The target is the Carrier domain-containing protein from Pseudomonas.

Target sequence: MSNTDRLIKVFSTTVGRELNREELTGGNLISSLGLNSIDALQLLIQVETEFGFNIEDEELSIDLVDSLERLETFVAGKQPVRTA

Starting antibody Fv, with its heavy chain (HC) and light chain (LC) each numbered sequentially: VH: QVQLVQSGAEVKKPGASVKVSCKAFGKSFTYNPIHWVRQAPGQGLEWVGWILPDDGMTNYAQKFQGRVTMTRDTSISTAYMELSRLRSDDTAVYYCARLKLGRPFKAIWGQGTMVTVSS VL: DIQMTQSPSSVSASVGDRVTIACRASESIGNSLNWYQQRPGKAPQLLIYAASNLQSGVPSRFSGSGSGTDFTLTINSLQPEDFATYYCQQSNILTTTFGGGTKLEIK

Folding the sequences together gives this model.
């Protein structure tokens, strides 16, 4: 599964229904999906769990889950570099 | 190094209120929930609630609903817990704890604040 | 609220013994169960998180097992420093709940 597919799964689990990429395009996801600060924290926890890394204190921001593209970039930066 | 330093011991009469502070030193304060946990003498640990410093959202244990208020001042990295209408059975050590994203494996505990409620 | 029932409330054991402590949740909590050690006059210290993962610096004689509603902390070959009170804790983002504690005493 791609990082994007895995992130869509994380959002879908938090919202309680299956979401597609089009629903997650653009910003303001917390507002557009009807999420609160608790839901945003749950998303961050599930991202850590899904991808197997820790989000450092300096990196924590609820805004991090407000854009799929921003979160994709963040997750990619946390993964070990792989050589082919 | 993250450290939580709490305000000093308090002695109160029944019916009064107490406000305990918890100052965070070190790394980010804003996006880590601050939990409050108390322990009566010779008793176990009891969760009181948490506050998220970012927007001040709180969640309180049902037992404390209506008597506890948690606040924060992000400019000085300090969380507060106020417990009103004190009773003798509120006598306890009150701890603050910083649980990263609600996860205890990153927890940092304050030193505790003794609150004594007596006539 | 989820209730956490811990047993036994106390246990007496000797250095070198194996001790098990049980914790039961009133409803399934998956693996969201932690174990703490608390010495008198000190704040609790995390031992195990997510049912079975040892916190950094915790000796391997500690282990956790279980999922759902039934969980166990095991201490193999007790050492003098292990005589303390142990708490299980259910934790999720919305709430947290502690068990009543198990006091481990030297005999």
């Amino acid at each position: 599964m791609s990082n994007t597919d895995r992130l869509i799964k994380v959002f879908s689990t938090t919202v309680g229904r299956e979401l597609n990429r089009e629903e997650l395009t653009g910003g303001n996801l917390i507002s557009s999906l009807g999420l609160n600060s608790i839901d945003a924290l749950q998303l961050l926890i599930q991202v850590e769990t899904e991808f197997g890394f820790n989000i450092e204190d300096e990196e924590l921001s609820i805004d991090l889950v407000d854009s799929l593209e921003r979160l994709e970039t963040f997750v990619a930066g946390k993964q070990p570099v792989r050589t082919a | 190094q993250v450290q939580l330093v709490q305000s000093g011991a308090e002695v109160k009469k029944p019916g009064a209120s107490v406000k305990v502070s918890c100052k965070a030193f070190g790394k980010s304060f804003t996006y880590n929930p601050i939990h409050w946990v108390r322990q009566a003498p010779g008793q176990g640990l009891e969760w009181v609630g948490w506050i998220l410093p970012d927007d001040g959202m709180t969640n309180y244990a049902q037992k404390f609903q209506g008597r506890v208020t948690m606040t924060r001042d992000t400019s000085i990295s300090t969380a507060y817990m106020e417990l009103s209408r004190l009773r003798s059975d509120d006598t306890a050590v009150y701890y603050c704890a910083r649980l990263k994203l609600g996860r205890p494996f990153k927890a940092i505990w304050g030193q505790g604040t003794m609150v004594t409620v007596s006539s | 609220d989820i209730q956490m029932t811990q047993s036994p409330s106390s246990v007496s054991a000797s250095v070198g013994d194996r001790v098990t402590i049980a914790c039961r949740a009133s409803e399934s909590i998956g693996n969201s169960l932690n174990w703490y050690q608390q010495r008198p006059g000190k704040a609790p210290q995390l031992l195990i998180y997510a049912a079975s993962n040892l916190q950094s610096g915790v000796p391997s004689r500690f282990s956790g097992s279980g999922s759902g509603t039934d969980f166990t902390l095991t201490i193999n070959s007790l050492q003098p420093e292990d005589f303390a009170t142990y708490y299980c804790q259910q934790s999720n983002i919305l709430t947290t709940t502690f068990g009543g504690g198990t006091k481990l005493e030297i005999k």

All structures and effects on binding are a prediction model's presumably reasonable guesses, not measurements.

What happens on mutating HC tryptophan 50 to proline and HC aspartate 55 to phenylalanine? In CDR-H2, Trp50 rests against target Ile38, and Asp55 hydrogen-bonds to target Ser37. Predicted binding is reduced, so the starting design remains the current lead. The variant cannot be placed reliably on the target. Losing either contact could matter, but neither mutation can be blamed alone.

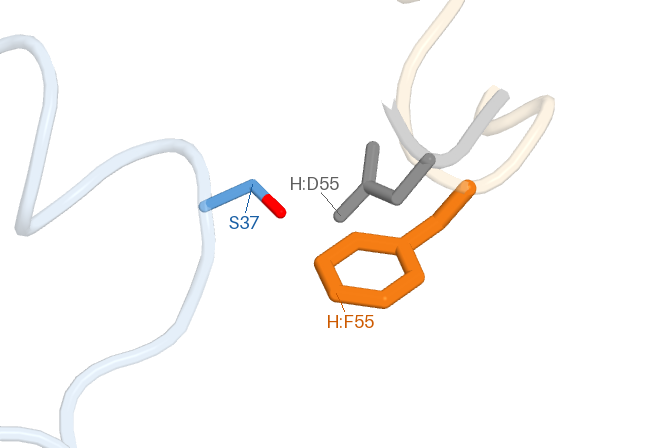
HC aspartate 55 to phenylalanine near target Ser37, with the old side chain gray, the new one orange and the target blue. In every panel, a dashed line is a polar contact in that particular model; some don't hold up in repeat predictions, and the text doesn't count them.

What about HC proline 104 to lysine, at a CDR-H3 position with no stable target contact? This is a predicted gain, and the variant becomes the current lead. Lysine makes no stable contact either, but neighboring HC Arg103 now engages target Glu48, and HC Leu52 meets target Ser37, while HC Leu101 and LC Ile93 lose some packing. Removing the rigid proline may let the loop settle differently.

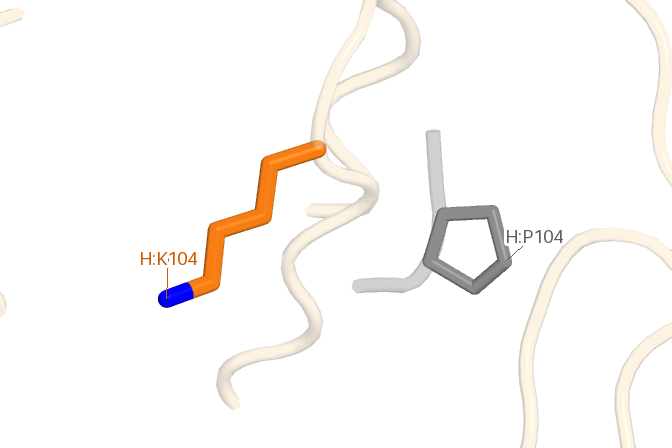
HC proline 104 to lysine, with no target residue close enough to draw.

How does HC leucine 52 to isoleucine fare, where CDR-H2 touches target Ser37? Predicted binding is essentially unchanged, and leucine stays. Isoleucine keeps the contact, although HC Met57 parts from target Asn36. The site seems to tolerate a similarly sized hydrophobic side chain.

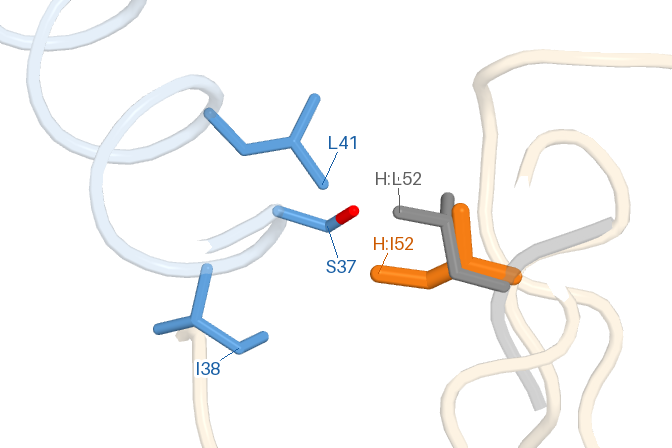
HC leucine 52 to isoleucine beside target Ser37, Ile38 and Leu41.

What follows from HC arginine 103 to serine? This CDR-H3 arginine lies against target Glu48, Gly52 and Phe53, and its backbone hydrogen-bonds to Glu48. The mutation is expected to hurt and is dropped. No dependable pose emerges, but serine is probably too short to cover the same surface.

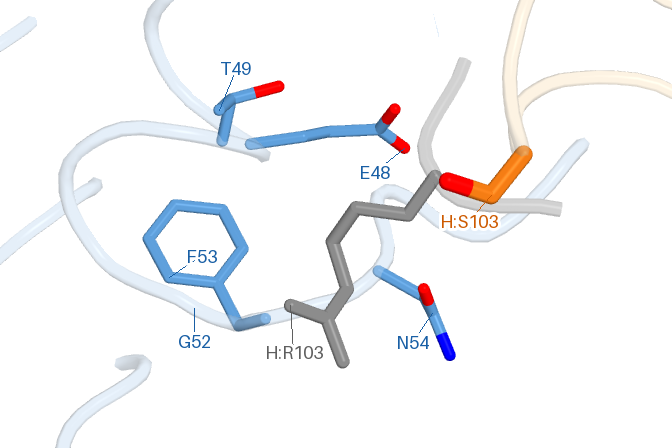
HC arginine 103 to serine, overlaid on the earlier pose near target Glu48, Gly52 and Phe53.

In CDR-H3, HC Lys100 forms a salt bridge with target Asp57, so what does lysine 100 to asparagine do? The modelled interaction gets weaker, and lysine is kept. Asparagine only grazes Asp57, and the salt bridge from HC Arg98 to that residue also disappears. A new contact between HC Lys104 and target Asn54 apparently cannot replace the lost charge pairing.

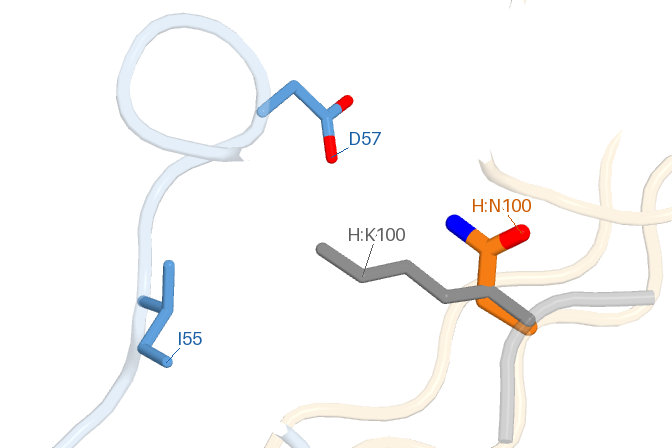
HC lysine 100 to asparagine near target Ile55 and Asp57.

What is the effect of LC isoleucine 93 to valine, where CDR-L3 packs against target Ile38 and Leu41? The result is a large predicted loss, so isoleucine remains. The pose is too uncertain to show why, though this hydrophobic patch may need the reach of isoleucine's extra carbon.

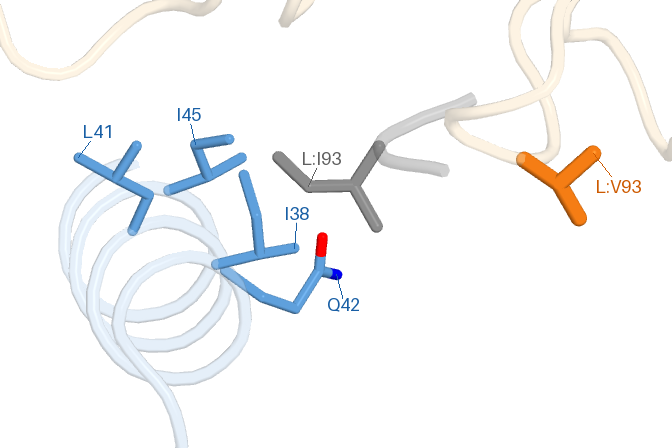
LC isoleucine 93 to valine, overlaid on the earlier pose near target Ile38, Leu41, Gln42 and Ile45.

What comes of HC asparagine 32 to histidine, at a CDR-H1 position that just brushes target Leu60? Predicted binding is greatly improved, making this variant the current lead. Histidine packs against target Asp57 and Leu60 and hydrogen-bonds to the Asp57 backbone, while HC Arg103 gains contact with target Thr49. The ring probably fills space that asparagine leaves open while still offering a polar group.

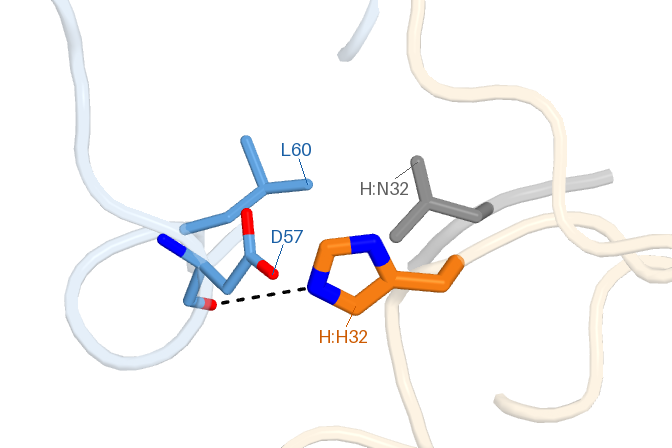
HC asparagine 32 to histidine beside target Asp57 and Leu60.

How does the design respond to HC methionine 57 to glycine, where CDR-H2 leans on target Asn36 and Ile38? The mutation is computed to be unfavorable and is set aside. Glycine has no lasting target contact, and HC His32 loses its bond to the target Asp57 backbone. New packing by HC Leu52 and Asp55 seems insufficient to replace methionine's long nonpolar side chain.

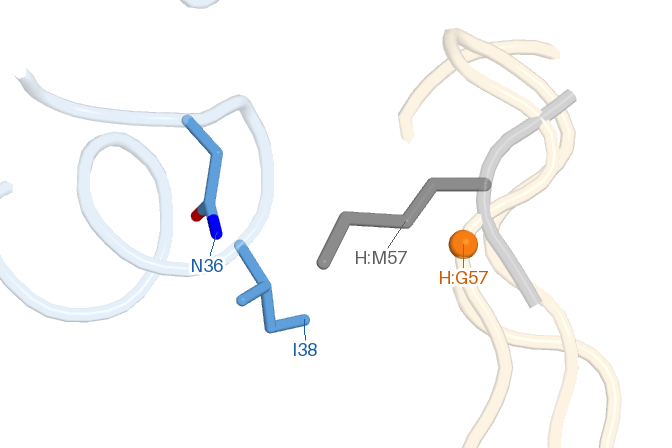
HC methionine 57 to glycine near target Asn36 and Ile38.

What if HC aspartate 54 to phenylalanine is paired with HC lysine 104 to asparagine? Asp54 in CDR-H2 scarcely reaches target Ser37 and Ile62, and Lys104 in CDR-H3 only skims target Asn54. The modelled interaction gets stronger, and both mutations enter the current lead.

HC Phe54 packs against target Ser37 and Ile62, while HC Asn104 contacts target Asn54 and hydrogen-bonds to the target Ile55 backbone. Contacts around target Asp57 also rearrange, with HC Lys27 gaining packing and HC His32 losing it. Added nonpolar surface and the new hydrogen bond could both contribute, but their shares cannot be separated.

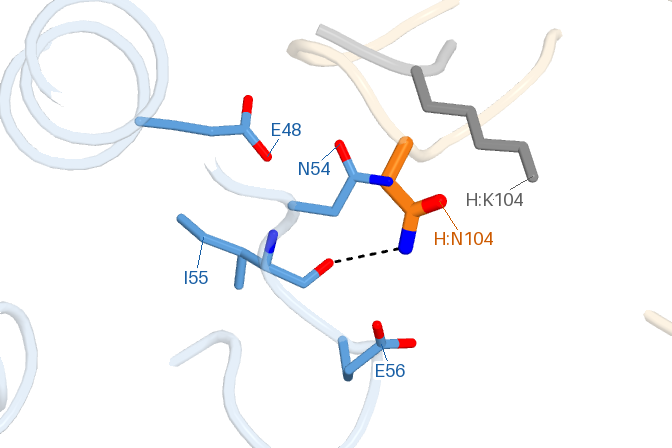
HC lysine 104 to asparagine among target Glu48, Asn54, Ile55 and Glu56.

In CDR-H1, HC Tyr31 spans target Leu60, Ser61 and Ile62, so how does tyrosine 31 to isoleucine compare? Predicted binding is sharply reduced, and tyrosine stays. Isoleucine still touches Leu60 and Ile62 but misses Ser61. HC Phe54 also leaves target Ser37, and HC Arg103 loses its bonds to the target backbone, despite gains elsewhere in CDR-H3. The broad aromatic ring may help seat the whole interface.

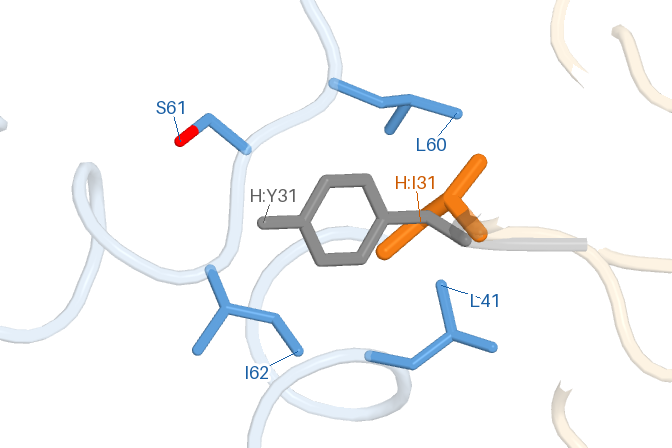
HC tyrosine 31 to isoleucine near target Leu41, Leu60, Ser61 and Ile62.

Where does HC lysine 27 to arginine take the design, given that this CDR-H1 lysine rests on target Asp57? It brings a predicted loss and is not carried forward. Arginine keeps the charge but holds no steady contact, suggesting that fit matters here beyond charge alone.

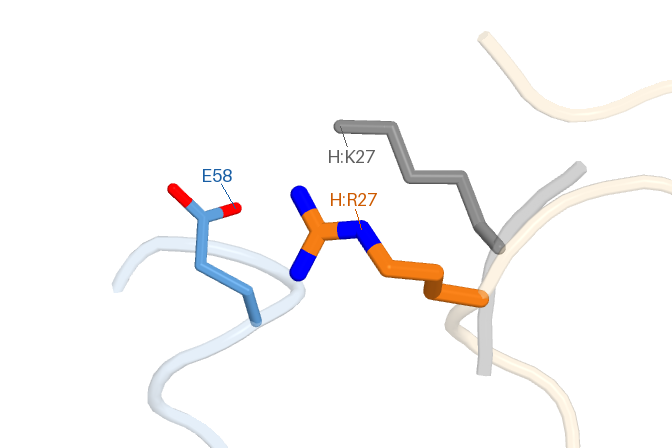
HC lysine 27 to arginine near target Glu58, with the old binder overlaid on the new pose.

What does HC arginine 103 to lysine do? In the current lead, arginine packs against target Glu48 and Gly52, bonds through its own backbone to Glu48, and hydrogen-bonds to target Asn54 and the Gly52 and Phe53 backbones. The swap is computed to be unfavorable, so arginine remains. Lysine preserves the Glu48 contacts and touches Asn54 but loses the other hydrogen bonds, and HC Ser28 stops bonding to target Asp57. A single amine probably cannot reproduce the network of arginine's branched guanidinium group.

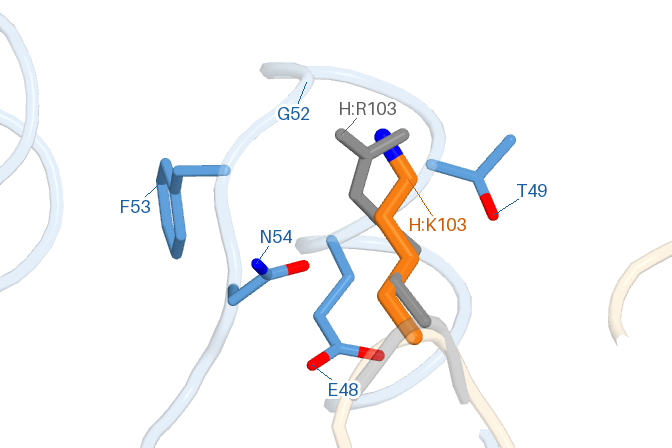
HC arginine 103 to lysine beside target Glu48, Gly52, Phe53 and Asn54.

And HC arginine 103 to methionine, starting from those same contacts? The modelled interaction weakens, leaving the current lead in place. Methionine makes only glancing contact with target Glu48, and HC Leu101 slips off target Leu41. Taken with serine and lysine, this suggests that neither length nor charge suffices without arginine's several hydrogen-bond donors.

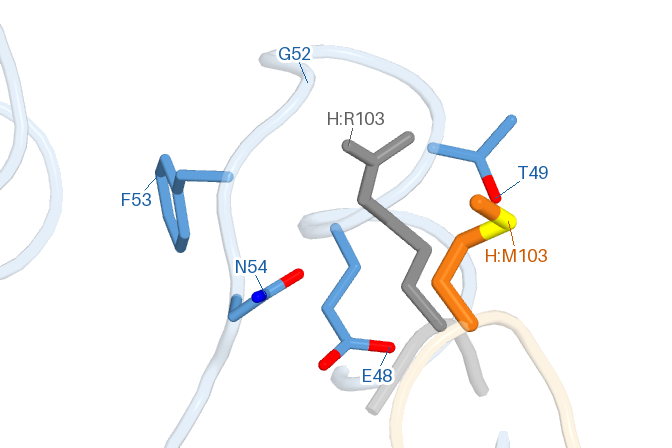
HC arginine 103 to methionine beside target Glu48, Gly52, Phe53 and Asn54.

What results from HC leucine 101 to aspartate, where CDR-H3 sits against target Leu41 and Ile45? The mutation is expected to hurt badly and is discarded. Aspartate retains contact with Ile45 but not Leu41, and HC Arg103 loses its bond to the target Gly52 backbone. Pressing a charge against hydrophobic side chains is probably costly.

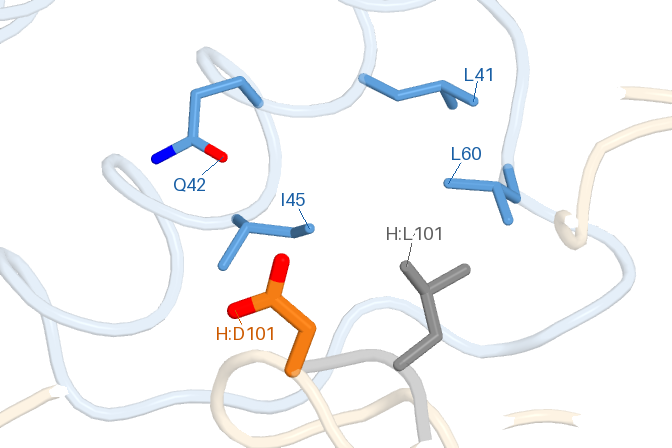
HC leucine 101 to aspartate near target Leu41, Gln42, Ile45 and Leu60.

How does HC leucine 52 to arginine turn out, with this CDR-H2 leucine now touching target Ser37 and Ile38? The predicted loss is large, and leucine is retained. There is no trustworthy pose to inspect. Since isoleucine is tolerated, arginine's length and charge are the likely problems.

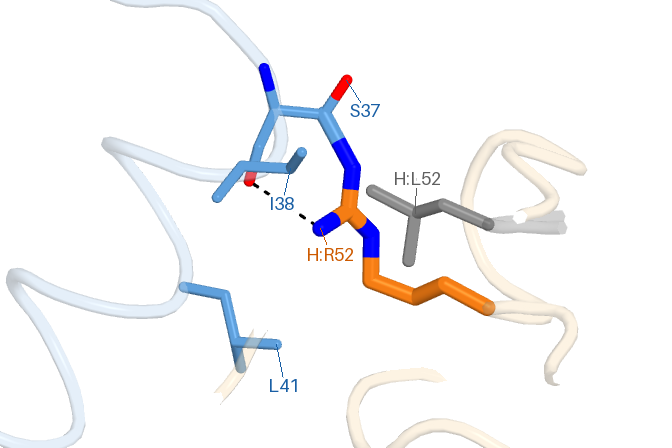
HC leucine 52 to arginine near target Ser37, Ile38 and Leu41.

The best design overall combines HC asparagine 32 to histidine, HC aspartate 54 to phenylalanine and HC proline 104 to asparagine, reached by way of lysine. Its predicted binding is greatly improved over the start, and its interface is modelled with confidence.

Final sequence: VH: QVQLVQSGAEVKKPGASVKVSCKAFGKSFTYHPIHWVRQAPGQGLEWVGWILPFDGMTNYAQKFQGRVTMTRDTSISTAYMELSRLRSDDTAVYYCARLKLGRNFKAIWGQGTMVTVSS VL: DIQMTQSPSSVSASVGDRVTIACRASESIGNSLNWYQQRPGKAPQLLIYAASNLQSGVPSRFSGSGSGTDFTLTINSLQPEDFATYYCQQSNILTTTFGGGTKLEIK

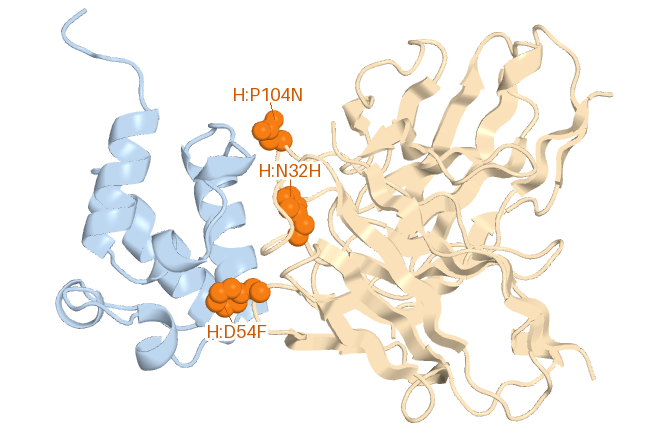
The final complex, with the target pale blue, the binder pale orange and side chains that differ from the start as orange spheres.

The predictions favor a binder that covers target Ile38, Leu41 and Ile45 with well-fitting nonpolar side chains, notably HC Leu52, Met57 and Leu101 and LC Ile93. Along target Leu60 to Ile62, they favor rings: HC Tyr31, HC His32 and possibly HC Phe54, whose benefit is seen only together with HC Asn104.

The polar surface appears to want hydrogen-bond donors and well-placed positive charge: HC Arg103 for target Glu48 and Gly52 to Asn54, HC Asn104 for the target Ile55 backbone, and lysines at HC 27 and 100 near target Asp57, although the Lys100 salt bridge is not among the final contacts. The predictions argue against putting charge on the hydrophobic patch, shortening the side chains that cover it, keeping proline at HC 104, or treating lysine and arginine as interchangeable.